The target is the DNA mismatch repair protein MutS-like N-terminal domain-containing protein from Bacillota.

Target sequence: MSKLLIQYEELKKKNSKKIYIFKVGIFYNILNEDARLVSKEIGLKLTDLSPELIKCGFPLSALEKYTNLLSEHHIEFEVVSNPASSPQNTSYDNIIKEIQGLDLNNTTCKEAFDILYNIQQKIKNIQ

Starting antibody Fv, numbered sequentially along each chain: VH: QVQLKESGPGLVAPSQSLSITCTVSGFSLTDRGVHWVRQPPGKGLEWLGIIFMMGDEEYDSALMSRLSISKDNSKSQVFLKMNSLQSTDTAMYYCASTIGDFEDGLAYWGQGTLVTVSA VL: DVLMTQTPLSLPVSLGDQASISCRSSQILVDGDEFNGFEWYLQKPGQSPKLLIYKVSSRFSGVPDRFSGSGSGTDFTLKISGVEAEDLGVYYCFQSMYMPLTFGGGTQLEIK

Predicted starting complex, target first:
Amino acid sequence: MSKLLIQYEELKKKNSKKIYIFKVGIFYNILNEDARLVSKEIGLKLTDLSPELIKCGFPLSALEKYTNLLSEHHIEFEVVSNPASSPQNTSYDNIIKEIQGLDLNNTTCKEAFDILYNIQQKIKNIQ
Amino acid sequence: QVQLKESGPGLVAPSQSLSITCTVSGFSLTDRGVHWVRQPPGKGLEWLGIIFMMGDEEYDSALMSRLSISKDNSKSQVFLKMNSLQSTDTAMYYCASTIGDFEDGLAYWGQGTLVTVSA
Amino acid sequence: DVLMTQTPLSLPVSLGDQASISCRSSQILVDGDEFNGFEWYLQKPGQSPKLLIYKVSSRFSGVPDRFSGSGSGTDFTLKISGVEAEDLGVYYCFQSMYMPLTFGGGTQLEIK
């Protein structure tokens, strides 16, 4: 994902010696050159997600196991606490786009109420 | 070519343990994870757990105290163990694998094995 | 746990009709282009479930192009253009973004 890759590249510019670990879905993910290093050193399988993105990773519940392995191999790491591609932020952007795309001139009162109710429920599920 | 087959005990008494073996072919257990899913008669699908290709495990939160998943990569077998069985554990039990190296869709399913928990 | 709510519970159709099945999640599931843990399955009576759609909209090998998936955030839809007899059965949505992984309650597609 492009936002996550941008954050990864910014972090590597600040400190290229660390590897960076991102929580996405049910995995902790390690990207690109960090993924190549970790795969080589501790044997996690590389996956090609796109032409610009390869990754390796491990399940959320295995964090202690794999961070201990990284330490044993003298690999400095950081678990990124606020990934750029937060589901919450993406969800608000999608809601804003939905509102911006409404054609109120061609929307009945009932349709408008149903739309607003649905939007309210989406925001409630984010929070 | 990918195939999975469950083999289980059929009938089990309450409070006893369940053991089911999933035998796979057409892929290596070091390349793909295997999920366990059950379906009580006349009811919906219920995800139970997964063993990942690297050997780590995750379980349904409500059942995790009673479940254990393990595997033997060299025998191409995945094992499900469930303790303290009750009649509500009566279900068809399936093992399933993903499309490929990605963490994606449960593309290949076994035929299932029915486990009945009855006195 | 992520609750997956399918509507309708039962969908009677005539052969050749378009069918639409909705699935709503209690949490946001789509997080960028590469990590879309949402799928649709069909289970015919007496059979194992079969994968239809993965990553929201990708058809699995051998699935006819009359099946299409769409959605984002919390709202997902499976559409079947021109329903055939072989399409009858129970449809399940499934999410793999959050542990534990969860199925929807199912939608029975049946003849009117």

All structures and binding outcomes here are computer predictions, not measurements.

## Variant 1

Problem: Are VH D56N and VL I28L together predicted to weaken or strengthen the binder's grip?

Solution: They weaken it greatly, so the starting design remains the current lead. VH Asp56, in CDR-H2, forms a salt bridge with target Lys65, while VL Ile28 has no stable contact. Losing the charge is a plausible cause, but the variant cannot be placed reliably and neither mutation is isolated.

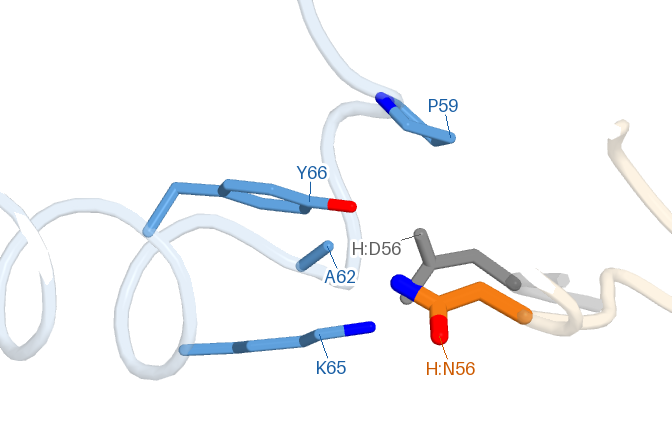
VH D56N overlaid on the earlier pose near Pro59, Lys65 and Tyr66, with the old side chain gray, the new orange and target residues blue. Throughout, dashed lines are the polar contacts of just the one model drawn; the discussion ignores those that don't recur across predictions.

## Variant 2

Problem: How does VH F102Y with VL D31E compare with the current lead in predicted affinity?

Solution: It outperforms the lead and replaces it. In CDR-H3, VH Phe102 rests against target Leu49. Tyrosine instead meets target Phe27, Thr47 and Lys55 through Gly57, and hydrogen-bonds to the backbone of Lys45 and Gly57. VL Asp31 only grazes the target, and glutamate finds no steady partner. The added hydroxyl may explain the gain, though the mutations are not separated.

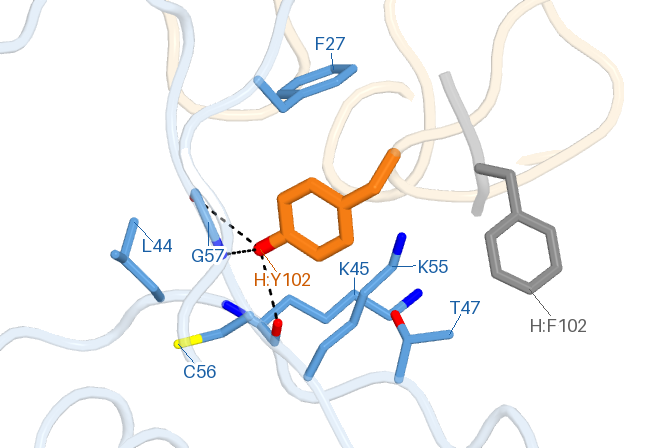
VH F102Y beside target Phe27, Lys45, Thr47 and Gly57.

## Variant 3

Problem: Do VH D31W, F52Y and D104L with VL S96N improve modelled binding?

Solution: No, it stays about the same, and none is kept. VH Trp31 gives up aspartate's salt bridge to target Lys45, and VH Tyr52 keeps target Phe27 and Pro59 but loses Ile26. VH Leu104 gains packing against Ile26 and Phe27, while VL position 96 stays marginal. Gains and losses may cancel.

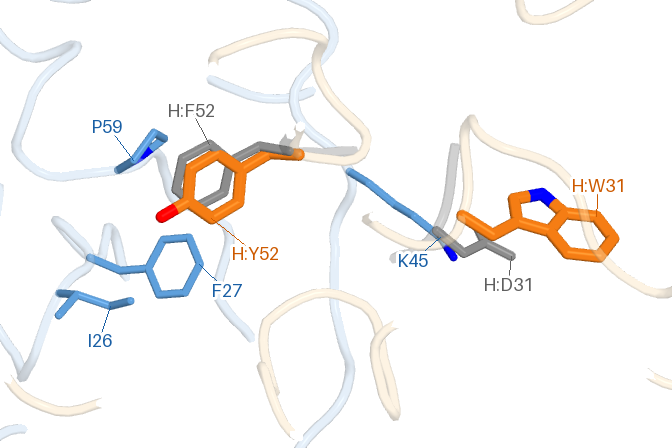
VH F52Y and D31W with target Ile26, Phe27, Lys45 and Pro59.

## Variant 4

Problem: What is the predicted effect of VL G32Y on binding?

Solution: Strongly positive, and this becomes the current lead. The CDR-L1 glycine has no lasting contact. Tyrosine lies against target Lys3, Leu4 and Val24 and hydrogen-bonds to Gln7, while VL Glu34 gains contact with target Leu49. The ring probably covers an unused nonpolar patch, with a polar partner at its edge.

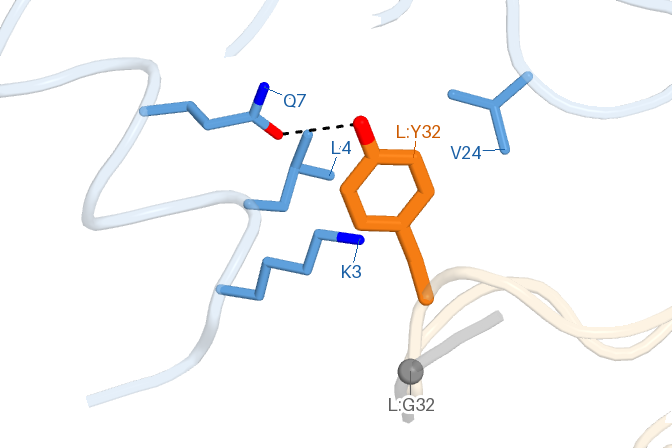
VL G32Y with target Lys3, Leu4, Gln7 and Val24.

## Variant 5

Problem: Is VL M97R expected to strengthen binding?

Solution: No, it probably weakens it, and the lead stands. In CDR-L3, methionine sits against target Gly25, whereas arginine only brushes Gly25 and Ile26. VL Tyr32 also loses its hydrogen bond to target Gln7. In this setting, the charged side chain seems to fit less snugly.

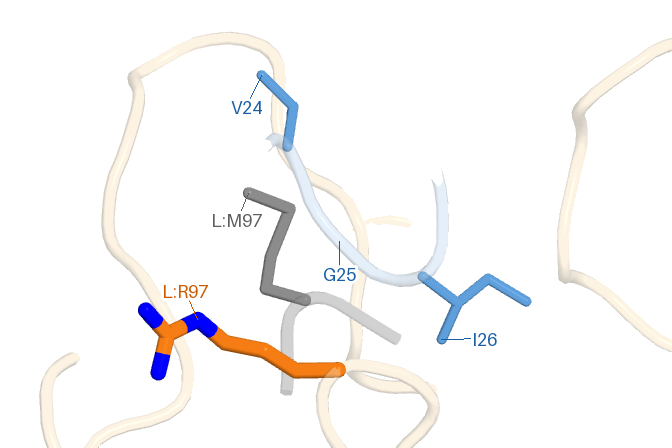
VL M97R near target Val24, Gly25 and Ile26.

## Variant 6

Problem: Does VH E103D loosen or tighten the modelled grip?

Solution: Neither, the grip is essentially unchanged, and glutamate stays. It packs against target Ile26 and Phe27, while the shorter aspartate reaches only Ile26. That extra reach in CDR-H3 apparently matters little.

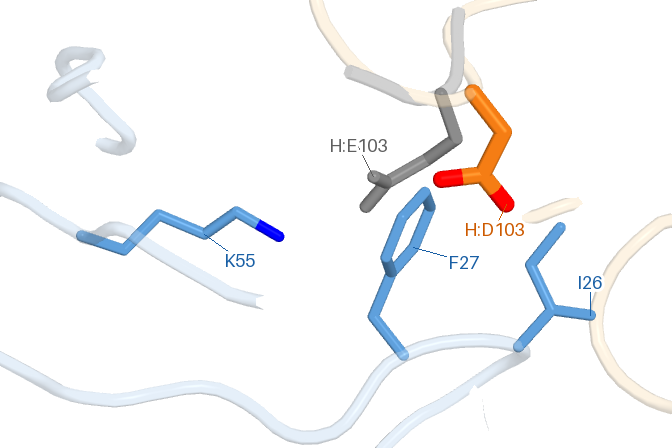
VH E103D near target Ile26, Phe27 and Lys55.

## Variant 7

Problem: How does the predicted affinity of VH E103D with VL M97R compare with the current lead's?

Solution: It falls short, and both are dropped. VH Asp103 keeps target Ile26 and Phe27 this time, but VL Arg97 again trades firm contact with target Gly25 for glancing ones. Given the two single mutations, arginine is the likelier cause.

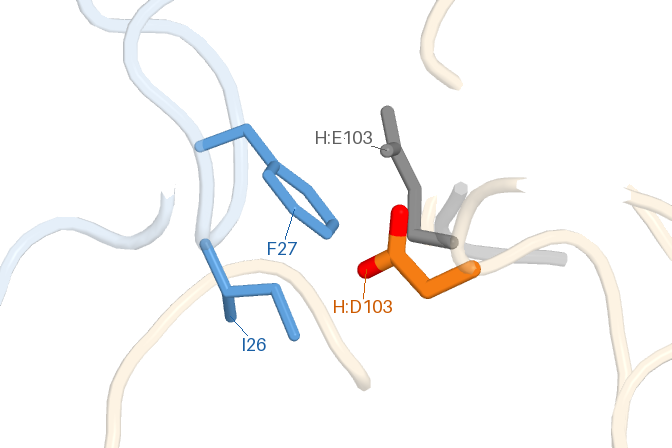
VH E103D beside target Ile26 and Phe27.

## Variant 8

Problem: Does VH E57T with VL G37F, M97R and Y98H make the binder bind better in the model?

Solution: Yes, predicted binding goes up, and all four enter the current lead. VL Phe37 covers target Val24 and Gly25, where glycine had no steady contact. VH Thr57 turns a faint contact with target Ser61 into a backbone hydrogen bond. VL position 98 stays peripheral, and VL Arg97 lies near the like charge of target Lys23.

The pose shifts: VH Thr30 and Met53 engage target Lys45, while VH Asp101 loses its salt bridge there. The new ring is a plausible contributor and arginine may simply be carried along, but no mutation can be credited alone.

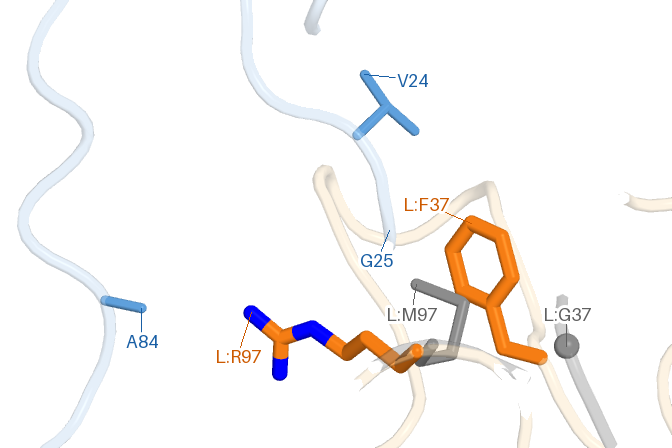
VL M97R and G37F with target Val24, Gly25 and Ala84.

## Variant 9

Problem: What is the computed effect of VH D56S on binding?

Solution: Negative, so aspartate stays. In the lead it pairs with target Lys65, hydrogen-bonds to Tyr66 and packs against Pro59 and Tyr66. Short, uncharged serine only skims the surface, and the pose moves. This single mutation suggests that the carboxylate anchors CDR-H2, consistent with variant 1.

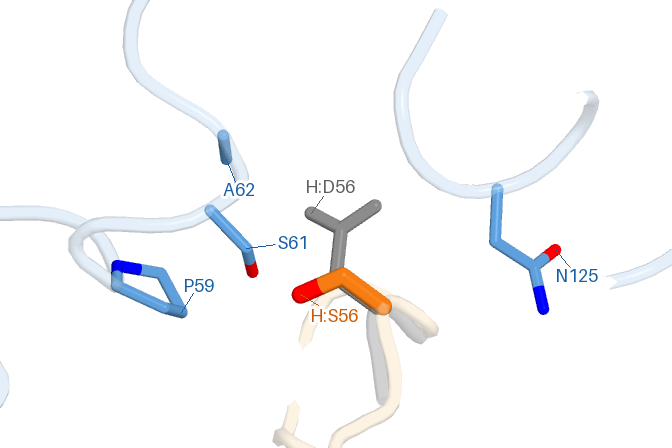
VH D56S near target Pro59, Ser61 and Ala62.

## Variant 10

Problem: Are VH M54D and VL S96D likely to strengthen binding?

Solution: No, they are predicted to weaken it and are not kept. VH Asp54 gains a salt bridge to target Lys65 and a hydrogen bond to Tyr66, but loses methionine's contact with Phe27. The pose shifts, and VH Thr30 and Met53 leave target Lys45. VL position 96 hardly touches the target either way. New polar bonds need not mean a net gain, though either mutation could be responsible.

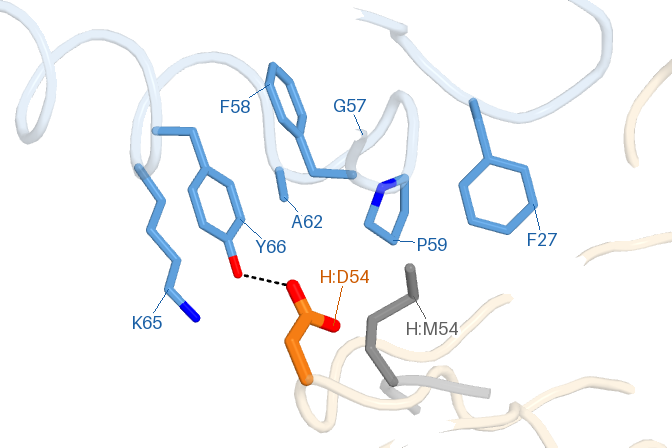
VH M54D with target Phe27, Pro59, Lys65 and Tyr66.

## Variant 11

Problem: Are VH M53W and M54D together expected to weaken or strengthen the grip?

Solution: Neither, and the lead is retained. VH Asp54 again engages target Lys65 and Tyr66, while VH Asp56 loses its bond to Tyr66. In a shifted pose, VH position 53 moves from target Lys45 to Phe27, Gly57 and Phe58. Tryptophan may replace the nonpolar cover that VH Met54 supplied.

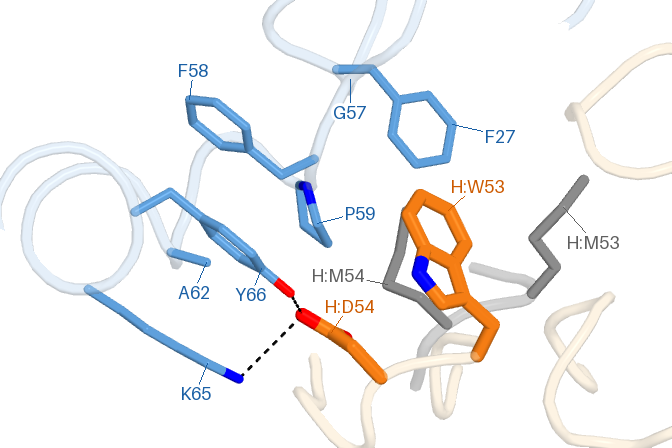
VH M54D and M53W with target Phe27, Phe58, Lys65 and Tyr66.

## Variant 12

Problem: How does VH D56V with VL L101M compare with the current lead in modelled affinity?

Solution: It falls short and is set aside. Valine still touches target Pro59 but cannot bond to Lys65 or Tyr66. VL Met101 largely loses leucine's contact with target Ile26, and the pose shifts. Both may contribute, and the result again fits a need for charge at VH position 56.

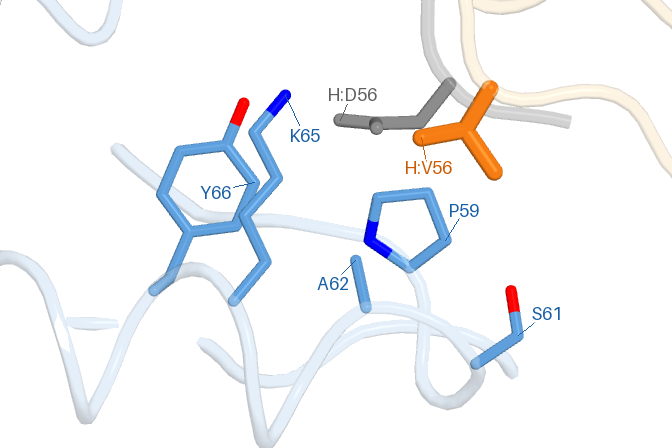
VH D56V near target Pro59, Lys65 and Tyr66.

## Variant 13

Problem: Does VH E58S improve predicted binding?

Solution: No, it stays about the same, and glutamate remains. Serine keeps a hydrogen bond to target Ser61 but loses packing against Pro59 and Ser61 and bonds to the Leu60 and Ser61 backbone. The contacts do not explain why this costs so little, unless the remaining bond suffices.

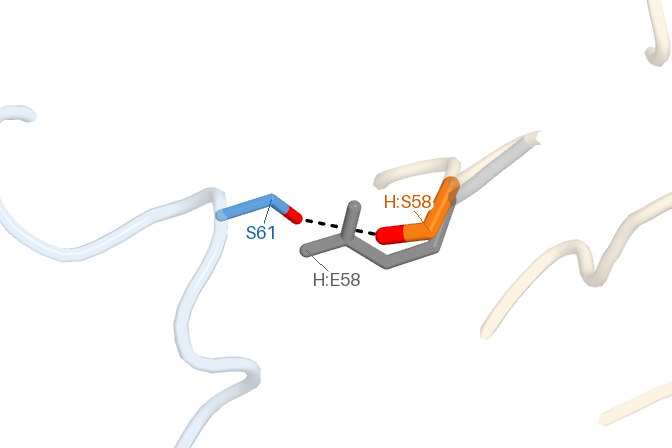
VH E58S beside target Ser61.

## Variant 14

Problem: What is the modelled effect of VL Y32S, D33S, F35Y and R97D on binding?

Solution: Strongly negative, so the lead stands. VL Ser32 loses tyrosine's packing and its bond to target Gln7, and VL Ser33 loses the salt bridge to target Lys3. VL Tyr35 keeps target Leu49 but not Leu4 or Val24. VL Asp97 makes only faint contacts, and the pose shifts. Stripping CDR-L1 probably explains the drop, in line with variant 4, though individual shares are unknown.

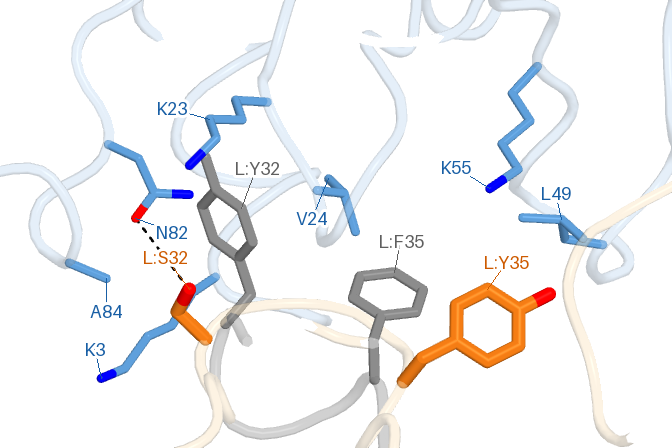
VL Y32S and F35Y with target Lys3, Val24 and Leu49.

## Variant 15

Problem: Is VH M53W alone expected to strengthen binding?

Solution: No, it is probably neutral, and methionine stays. Tryptophan keeps the contact with target Lys45 and adds Leu44, rather than reaching Phe27 as in variant 11. The position seems to tolerate bulk without rewarding it.

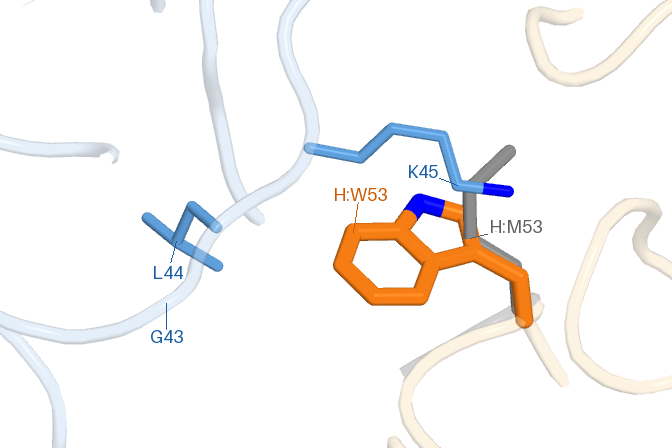
VH M53W near target Gly43, Leu44 and Lys45.

## Variant 16

Problem: Does VL F35D weaken or strengthen the predicted grip?

Solution: It weakens it greatly and is discarded. Phenylalanine spans target Leu4, Val24 and Leu49, while aspartate touches only Val24. Several VH contacts rearrange too. Putting a small, charged group against this hydrophobic patch probably costs both packing and hydration.

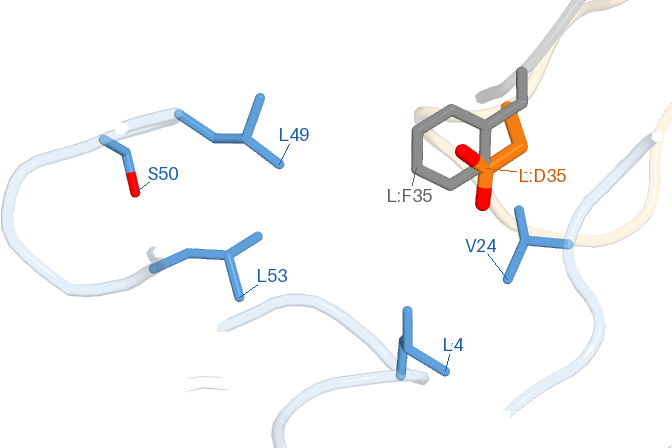
VL F35D with target Leu4, Val24 and Leu49.

## The resulting design

Variant 8 is the best overall, with a confidently modelled interface and far better predicted binding than the start. It carries VH E57T and F102Y with VL D31E, G32Y, G37F, M97R and Y98H.

Final sequence: VH: QVQLKESGPGLVAPSQSLSITCTVSGFSLTDRGVHWVRQPPGKGLEWLGIIFMMGDTEYDSALMSRLSISKDNSKSQVFLKMNSLQSTDTAMYYCASTIGDYEDGLAYWGQGTLVTVSA VL: DVLMTQTPLSLPVSLGDQASISCRSSQILVEYDEFNFFEWYLQKPGQSPKLLIYKVSSRFSGVPDRFSGSGSGTDFTLKISGVEAEDLGVYYCFQSRHMPLTFGGGTQLEIK

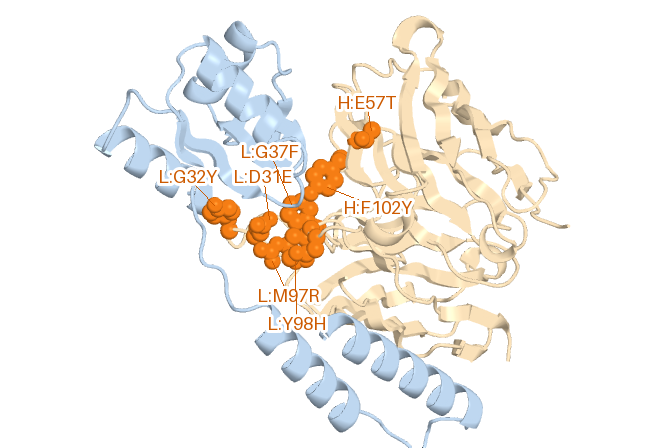
The final complex, with the target pale blue, the binder pale orange and mutated side chains as orange spheres.

## What this target wants

The predictions most clearly favor aromatic side chains in CDR-L1: VL Tyr32 and Phe35 over target Leu4 and Val24, with the tyrosine also bonding to Gln7. They also favor aspartate at VH position 56, facing target Lys65 and Tyr66.

Other features have support only from combined mutations or modelled contacts. VL Phe37 covers target Val24 and Gly25. VH Phe52, Met54 and Tyr102 with VL Met99 and Leu101 give hydrophobic cover to target Ile26, Phe27 and Pro59. Acids meet the surrounding target lysines: VH Asp31 with Lys45, VH Asp101 with Lys55, VL Glu31 with Lys23 and VL Asp33 with Lys3.

VH positions 53, 58 and 103 tolerate the substitutions tried. The predictions argue against shrinking the CDR-L1 aromatics, putting an acid at VL position 35 or neutralizing VH Asp56. Arginine at VL position 97 also deserves caution: although the final design carries it, it lowers predicted binding when introduced alone.